Researcher: The target is the bacterial molybdopterin synthase sulfur carrier subunit: MTLAMLYFAWVRETIGTGAETVDPPVDVATVAQLIDWLSDRSPAHAEALADRGRLRAAVDQRFVPLDATIDGAREVAIFPPVTGG

The starting nanobody, numbered sequentially rather than by an antibody scheme, is: QVQLQESGGGLVQAGGSLRLSCTTSGFISSIKGVSWFRQAPGEEREFVGAIDRSDGSTDYADSVKGRFTISRDNAKNTFYLQMNSLKTEDTAVYYCAALVLLFLDRRDPEWYLYWGQGTQVTVSS

This is the structural model for those sequences.
């Protein structure tokens, strides 16, 4: 399954890119499982994605909890909690 | 992916006007809005203003309110920054950036992935 990943803020800085295309296996079905799978891509991914409490997600531009499905998704964004603006 | 390109920068005397353009291309259906930022030498990027692509609502930094106006032409996939009553402190490189998630803080540059290359605006006294 081809999936566009977007990363924002310190997640982007830590991973070293704001966007990448990945192809997770079919048994990766939720955002949390995707984060686990992504953590094995590099030490930078592992560092950026280590603490779920510091992460939020959107699937196809909709804000979702980390247990949300990614089935049929084209795009997943991972970013820290938004602080006021 | 989304691409943005600014144009229209240049040299203008204080009190003058200039209009910048931001043309968007690529996967433009993902663009929820455009924000303008500027950066003077030795400074961080500063929010100038933003426009929602769908309803045209705008937001401006206090330093430019009443002098700058953001507009859009959806048929041309282009956004504009009209700058009037320019001051020497408006001298900067101006960037447009695509907002792809509406619930993020549009005033903070860390929430933008897609930026134009920038266009220089120089206001002489």
């Amino acid at each position: 399954m081809t999936l566009a990943m977007l990363y924002f803020a310190w997640v982007r800085e830590t991973i070293g890119t704001g966007a990448e295309t990945v192809d997770p296996p079919v048994d990766v079905a939720t955002v949390a499982q995707l984060i686990d799978w992504l953590s094995d891509r590099s030490p930078a991914h592992a560092e950026a994605l280590a603490d779920r409490g510091r992460l939020r997600a959107a699937v196809d531009q909709r804000f979702v909890p980390l247990d949300a499905t990614i089935d049929g998704a084209r795009e997943v964004a991972i970013f820290p909690p938004v602080t006021g603006g | 992916q989304v691409q943005l390109q600014e144009s229209g920068g240049g040299l203008v005397q204080a009190g003058g006007s200039l209009r910048l353009s931001c043309t968007t291309s690529g996967f433009i259906s993902s663009i929820k809005g455009v924000s303008w930022f500027r950066q003077a030498p030795g400074e961080e990027r500063e929010f100038v203003g933003a426009i929602d692509r769908s309803d045209g609502s705008t937001d401006y930094a206090d330093s430019v309110k009443g002098r700058f106006t953001i507009s859009r032409d959806n048929a041309k996939n282009t956004f504009y920054l009209q700058m009037n009553s320019l001051k020497t402190e408006d001298t900067a490189v101006y960037y447009c950036a695509a907002l792809v998630l509406l619930f993020l803080d549009r005033r903070d540059p860390e929430w933008y992935l897609y930026w134009g290359q920038g266009t220089q605006v120089t206001v002489s006294s």

How does it sit?

Modeller: All structures and outcomes here are computed, so real binding may differ. The binder's CDR3 lays Leu101, Phe103, Leu104, Trp111 and Leu113 over a hydrophobic patch around target Phe8 and Phe79. Hydrogen bonds flank it, from binder Ser30, Lys32 and Val100 to target Gln61, and from binder Glu110 and Tyr112 to target Arg12.

Researcher: In CDR1, Ser30 makes a backbone hydrogen bond to target Gln61. What does Ser30 to Met do?

Modeller: The modelled interface deteriorates, and no reliable pose emerges. A long, nonpolar side chain may suit this polar edge poorly.

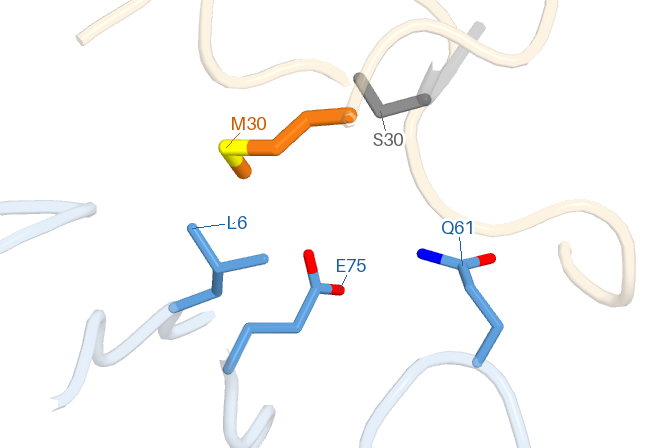
Ser30 to Met near target Gln61, with the old side chain gray, the new one orange and target residues blue. Here and below, any dashes link polar atoms that lie close in one sampled model; the text counts only contacts that most of the models share.

Researcher: And Leu101 to Ser? The leucine rests against target Phe8, Ala58 and Gln61.

Modeller: The prediction is about level, so the parent sequence stays. Serine only grazes Phe8 and Gln61, and binder Ser30, Lys32 and Glu110 lose their hydrogen bonds. Gln61 gains a backbone bond from binder Leu102 and contact with Phe103, which may compensate.

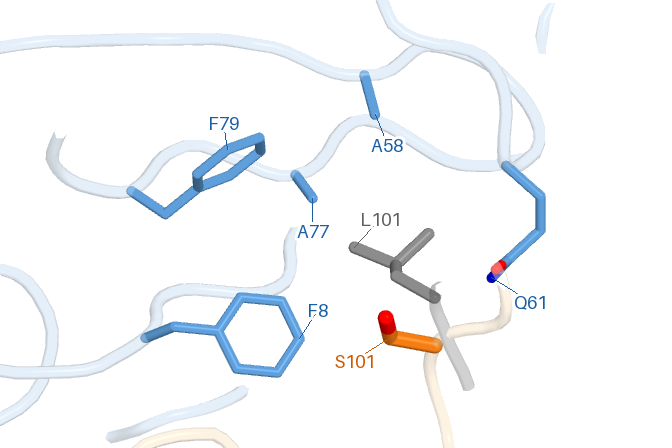
Leu101 to Ser, with target Phe8, Ala58 and Gln61.

Researcher: What about Ser30 to Asp, at that backbone bond to target Gln61?

Modeller: Predicted binding hardly changes, and serine stays. Aspartate keeps the bond, suggesting that a small polar residue is enough here.

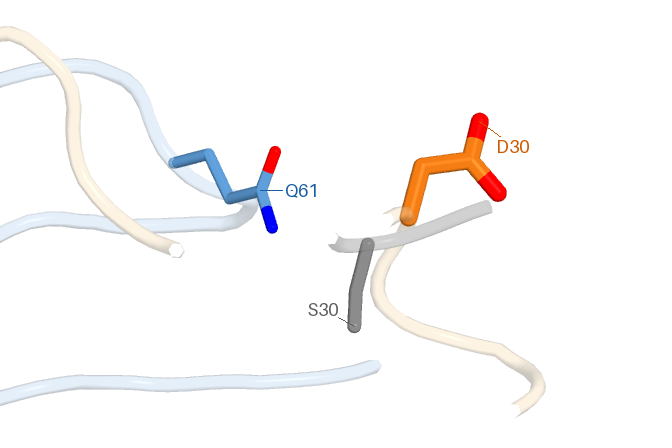
Ser30 to Asp beside target Gln61.

Researcher: Trp111 lies against target Phe8, Ala9, Phe79, Pro80 and Val82. How does Trp111 to Val fare?

Modeller: It comes out behind in the prediction, without a dependable placement. Valine is probably too small to cover that surface.

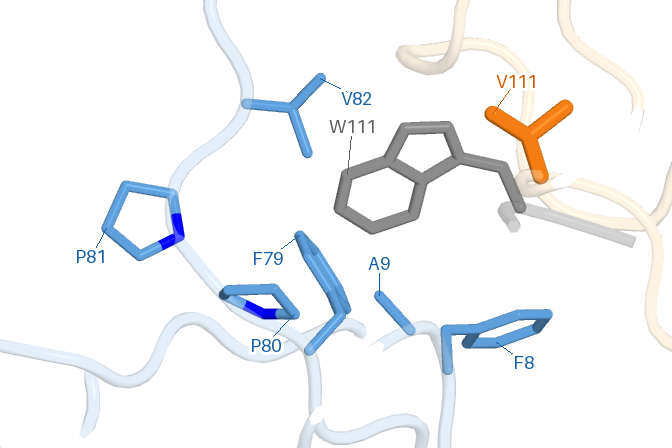
Trp111 to Val among target Phe8, Phe79 and Pro80.

Researcher: Leu113 touches target Leu6, Phe8, Arg12 and Gly18. What follows from Leu113 to Trp?

Modeller: The variant is a poorer predicted binder. Its pose is uncertain, but the large ring may crowd this site.

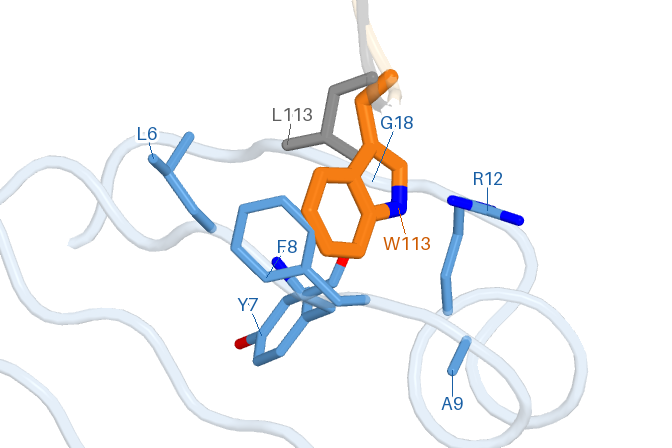
Leu113 to Trp, laid onto the parent's pose, near target Leu6, Phe8 and Arg12.

Researcher: And Val100 to Arg, where the backbone bonds to target Gln61?

Modeller: It roughly ties in the prediction and is not kept. Arginine retains the bond and adds a salt bridge to target Glu75. Binder Leu104 trades target Phe8 for Val82, while binder Lys32 loses its bond and Leu113 leaves target Arg12. Those losses may cancel the gain.

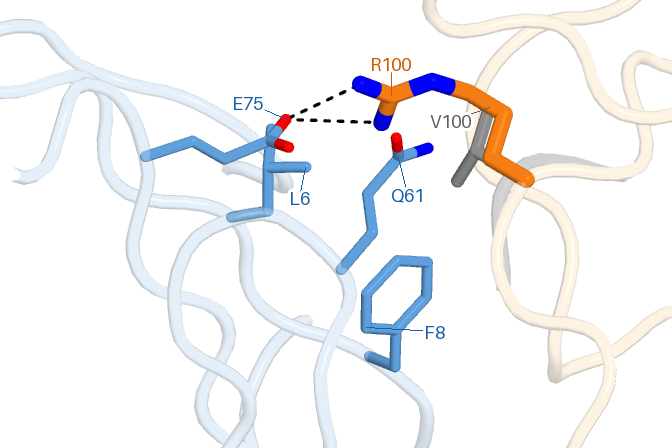
Val100 to Arg, with target Gln61 and Glu75.

Researcher: What of Leu113 to Ile, against target Leu6, Phe8, Arg12 and Gly18?

Modeller: The modelled interface improves, and this becomes the parent sequence. Isoleucine keeps those contacts except Arg12. Its branching may fit better, though the contacts alone don't explain the gain.

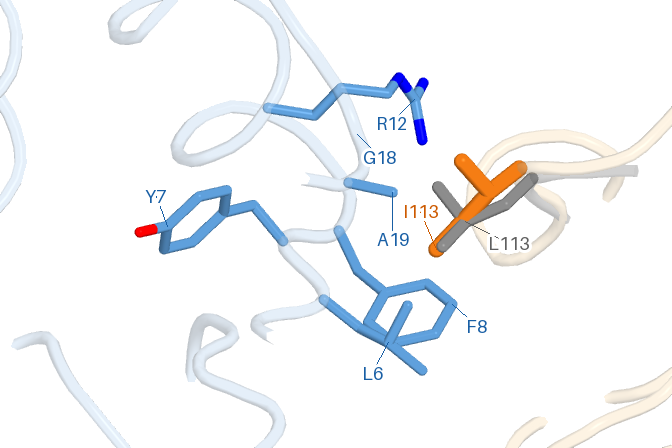
Leu113 to Ile near target Leu6, Phe8 and Gly18.

Researcher: How about Trp111 to Ile, where the ring spans target Phe8 and Phe79?

Modeller: By the model, it is far less likely to bind. No clear pose forms. As with valine, hydrophobicity alone seems unable to replace a broad aromatic face.

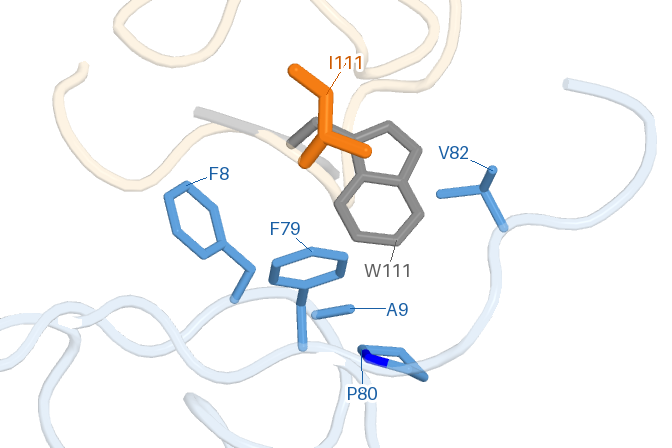
Trp111 to Ile among target Phe8, Phe79 and Val82.

Researcher: Leu104 touches target Phe8 in this parent sequence. What does Leu104 to Gln give?

Modeller: A much poorer predicted binder, with no settled placement. A polar amide is probably costly to bury against phenylalanine.

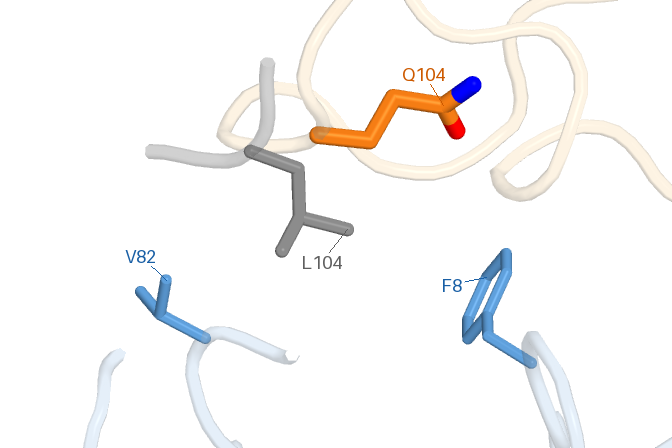
Leu104 to Gln, with target Phe8 and Val82.

Researcher: Tyr114 leans on target Leu6. What happens with Tyr114 to Arg?

Modeller: The modelled interface deteriorates sharply, leaving the pose in doubt. A flexible, charged side chain likely covers leucine less well than a ring does.

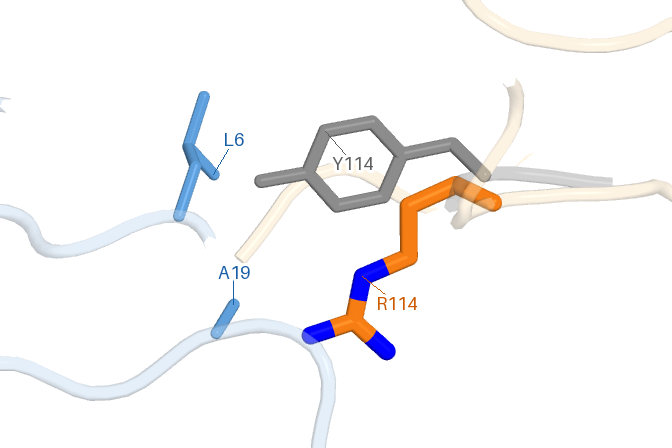
Tyr114 to Arg near target Leu6 and Ala19.

Researcher: And Ile113 to Met, where isoleucine meets target Leu6, Phe8 and Gly18?

Modeller: That trial falls far behind in the prediction and yields no trustworthy pose. Methionine is similar in volume but longer and unbranched, so shape appears to matter.

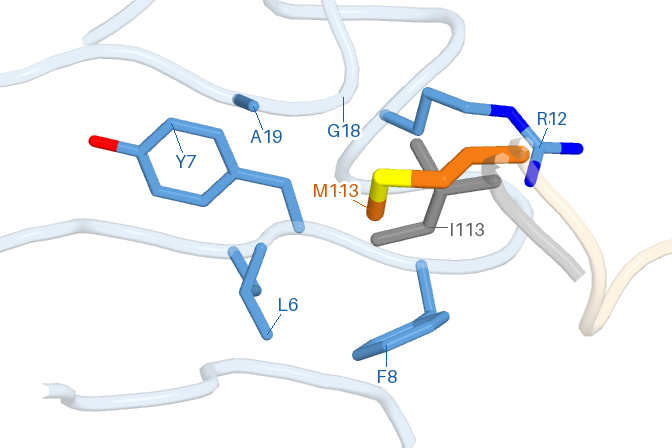
Ile113 to Met beside target Leu6, Phe8 and Gly18.

Researcher: Tyr112 has a backbone hydrogen bond to target Arg12. What about Tyr112 to Trp?

Modeller: Binding becomes much less likely, by the model, which cannot place the variant reliably. A backbone contact doesn't explain that; perhaps the larger ring disturbs the loop's shape.

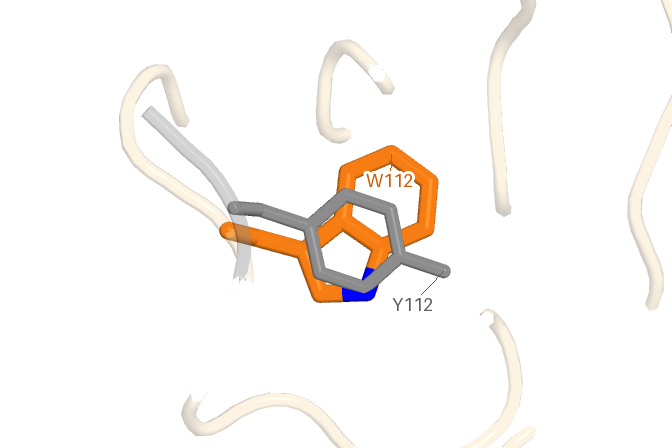
Tyr112 to Trp, with no target residue close enough to draw.

Researcher: Val100 now touches target Phe8 as well as bonding to Gln61. How does Val100 to Thr do?

Modeller: It is a poorer predicted binder. The bond survives, but Thr100 loses Phe8, and binder Leu104 shifts from target Phe8 to Phe79. Polarity here may loosen packing around Phe8, without the salt bridge that possibly offset this for arginine.

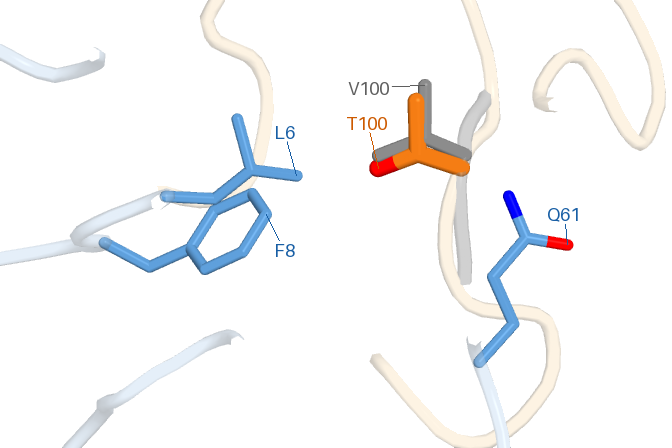
Val100 to Thr, with target Phe8 and Gln61.

Researcher: What does Ile113 to Gly do at the contact with target Leu6, Phe8 and Gly18?

Modeller: The prediction puts it far behind, with no well-defined pose. Removing the side chain presumably leaves a gap and makes the backbone more flexible.

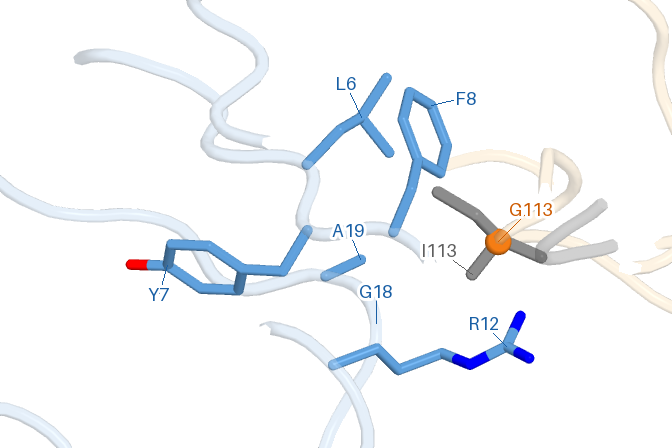
Ile113 to Gly near target Leu6, Phe8 and Gly18.

Researcher: Glu110 touches target Ala9 and has a backbone bond to Arg12. What about Glu110 to Tyr?

Modeller: The modelled interface improves greatly, and the substitution joins the parent sequence. Tyrosine keeps those contacts, lies against target Trp10 and Glu13, and hydrogen bonds to Glu13 and the Trp10 backbone. Binder Leu101 gains target Ala58 and Phe79, and binder Leu104 also reaches Phe79, though Tyr112 loses its bond to target Arg12. The ring likely extends the interface while removing a negative charge near Glu13.

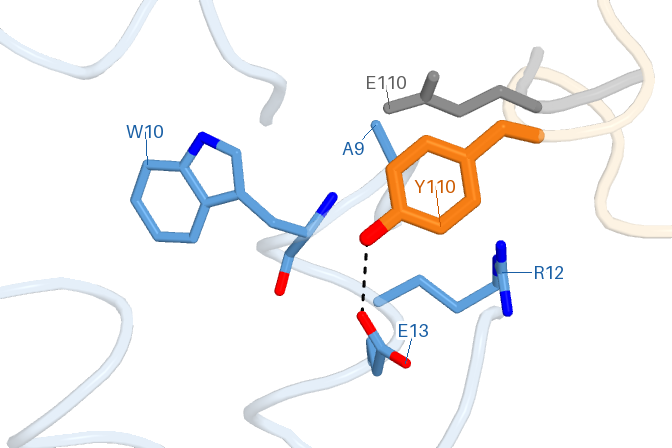
Glu110 to Tyr, with target Ala9, Trp10, Arg12 and Glu13.

Researcher: Leu99 has no lasting contact with the target. What comes of Leu99 to Ile?

Modeller: It comes out ahead in the prediction and is carried forward. Isoleucine makes no consistent contact either, so any explanation is indirect: it may steady the base of CDR3.

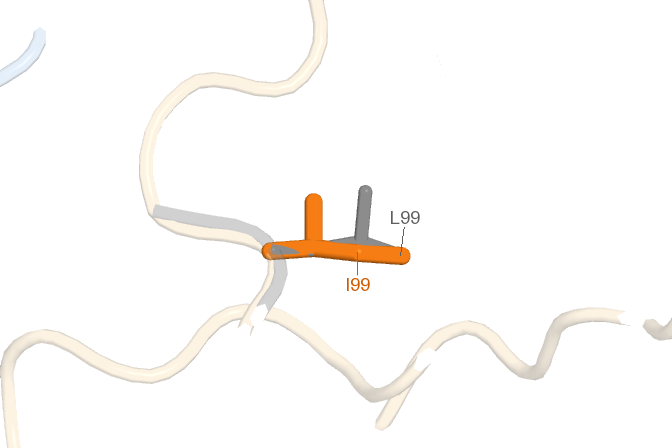
Leu99 to Ile, with no target residue near enough to show.

Researcher: And Asp105 to Pro? The aspartate just brushes target Val82.

Modeller: This is a better predicted binder and becomes the parent sequence. Proline sits against Val82, probably offering a better nonpolar match while stiffening the loop.

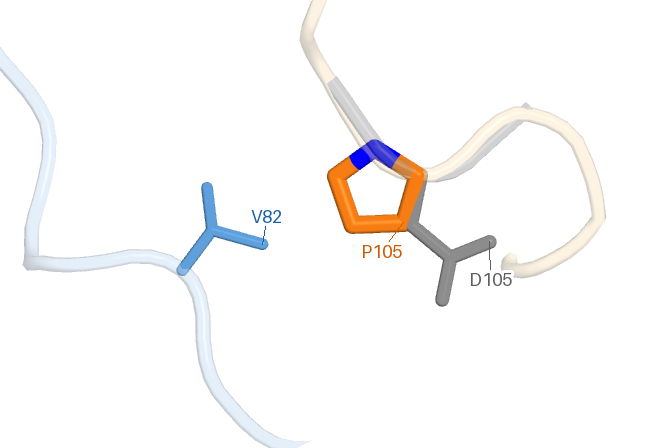
Asp105 to Pro beside target Val82.

Researcher: Which design is best overall?

Modeller: The one carrying Leu113 to Ile, Glu110 to Tyr, Leu99 to Ile and Asp105 to Pro. It is a far better predicted binder than the start, with a confidently modelled interface: QVQLQESGGGLVQAGGSLRLSCTTSGFISSIKGVSWFRQAPGEEREFVGAIDRSDGSTDYADSVKGRFTISRDNAKNTFYLQMNSLKTEDTAVYYCAAIVLLFLPRRDPYWYIYWGQGTQVTVSS

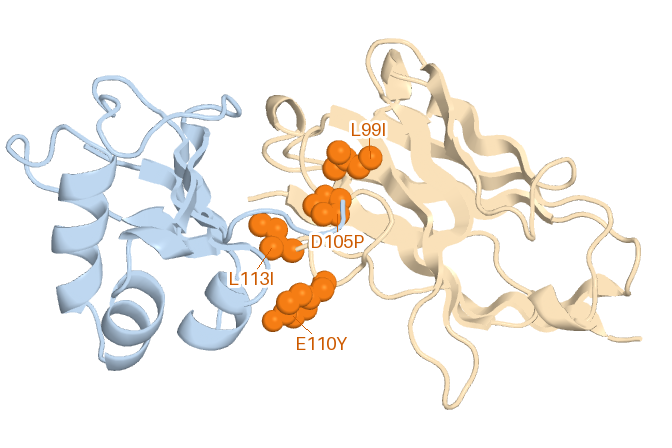
The whole final complex, with the target pale blue, the binder pale orange and side chains that differ from the start as orange spheres.

Researcher: So what does this target want from a binder?

Modeller: The predictions favor closely fitted hydrophobic cover around target Leu6, Phe8, Phe79 and Val82. On the binder, that means a broad aromatic at 111, compact, branched isoleucine at 113, nonpolar residues at 100 and 104, proline at 105 and tyrosine at 114. Leu101 and Phe103 add to the cover, although serine is tolerated at 101.

At the edges, they favor binder Tyr110 reaching target Trp10 and Glu13, and a small polar residue at 30 beside target Gln61. Binder Ile99 and Tyr112 are preferred too, possibly for loop shape.

They disfavor shrinking Trp111, enlarging Tyr112, methionine at 30, and tryptophan, methionine or glycine at 113. Polar or charged replacements at 100, 104 and 114 bring no predicted benefit, even when a salt bridge forms, and mostly set the design back.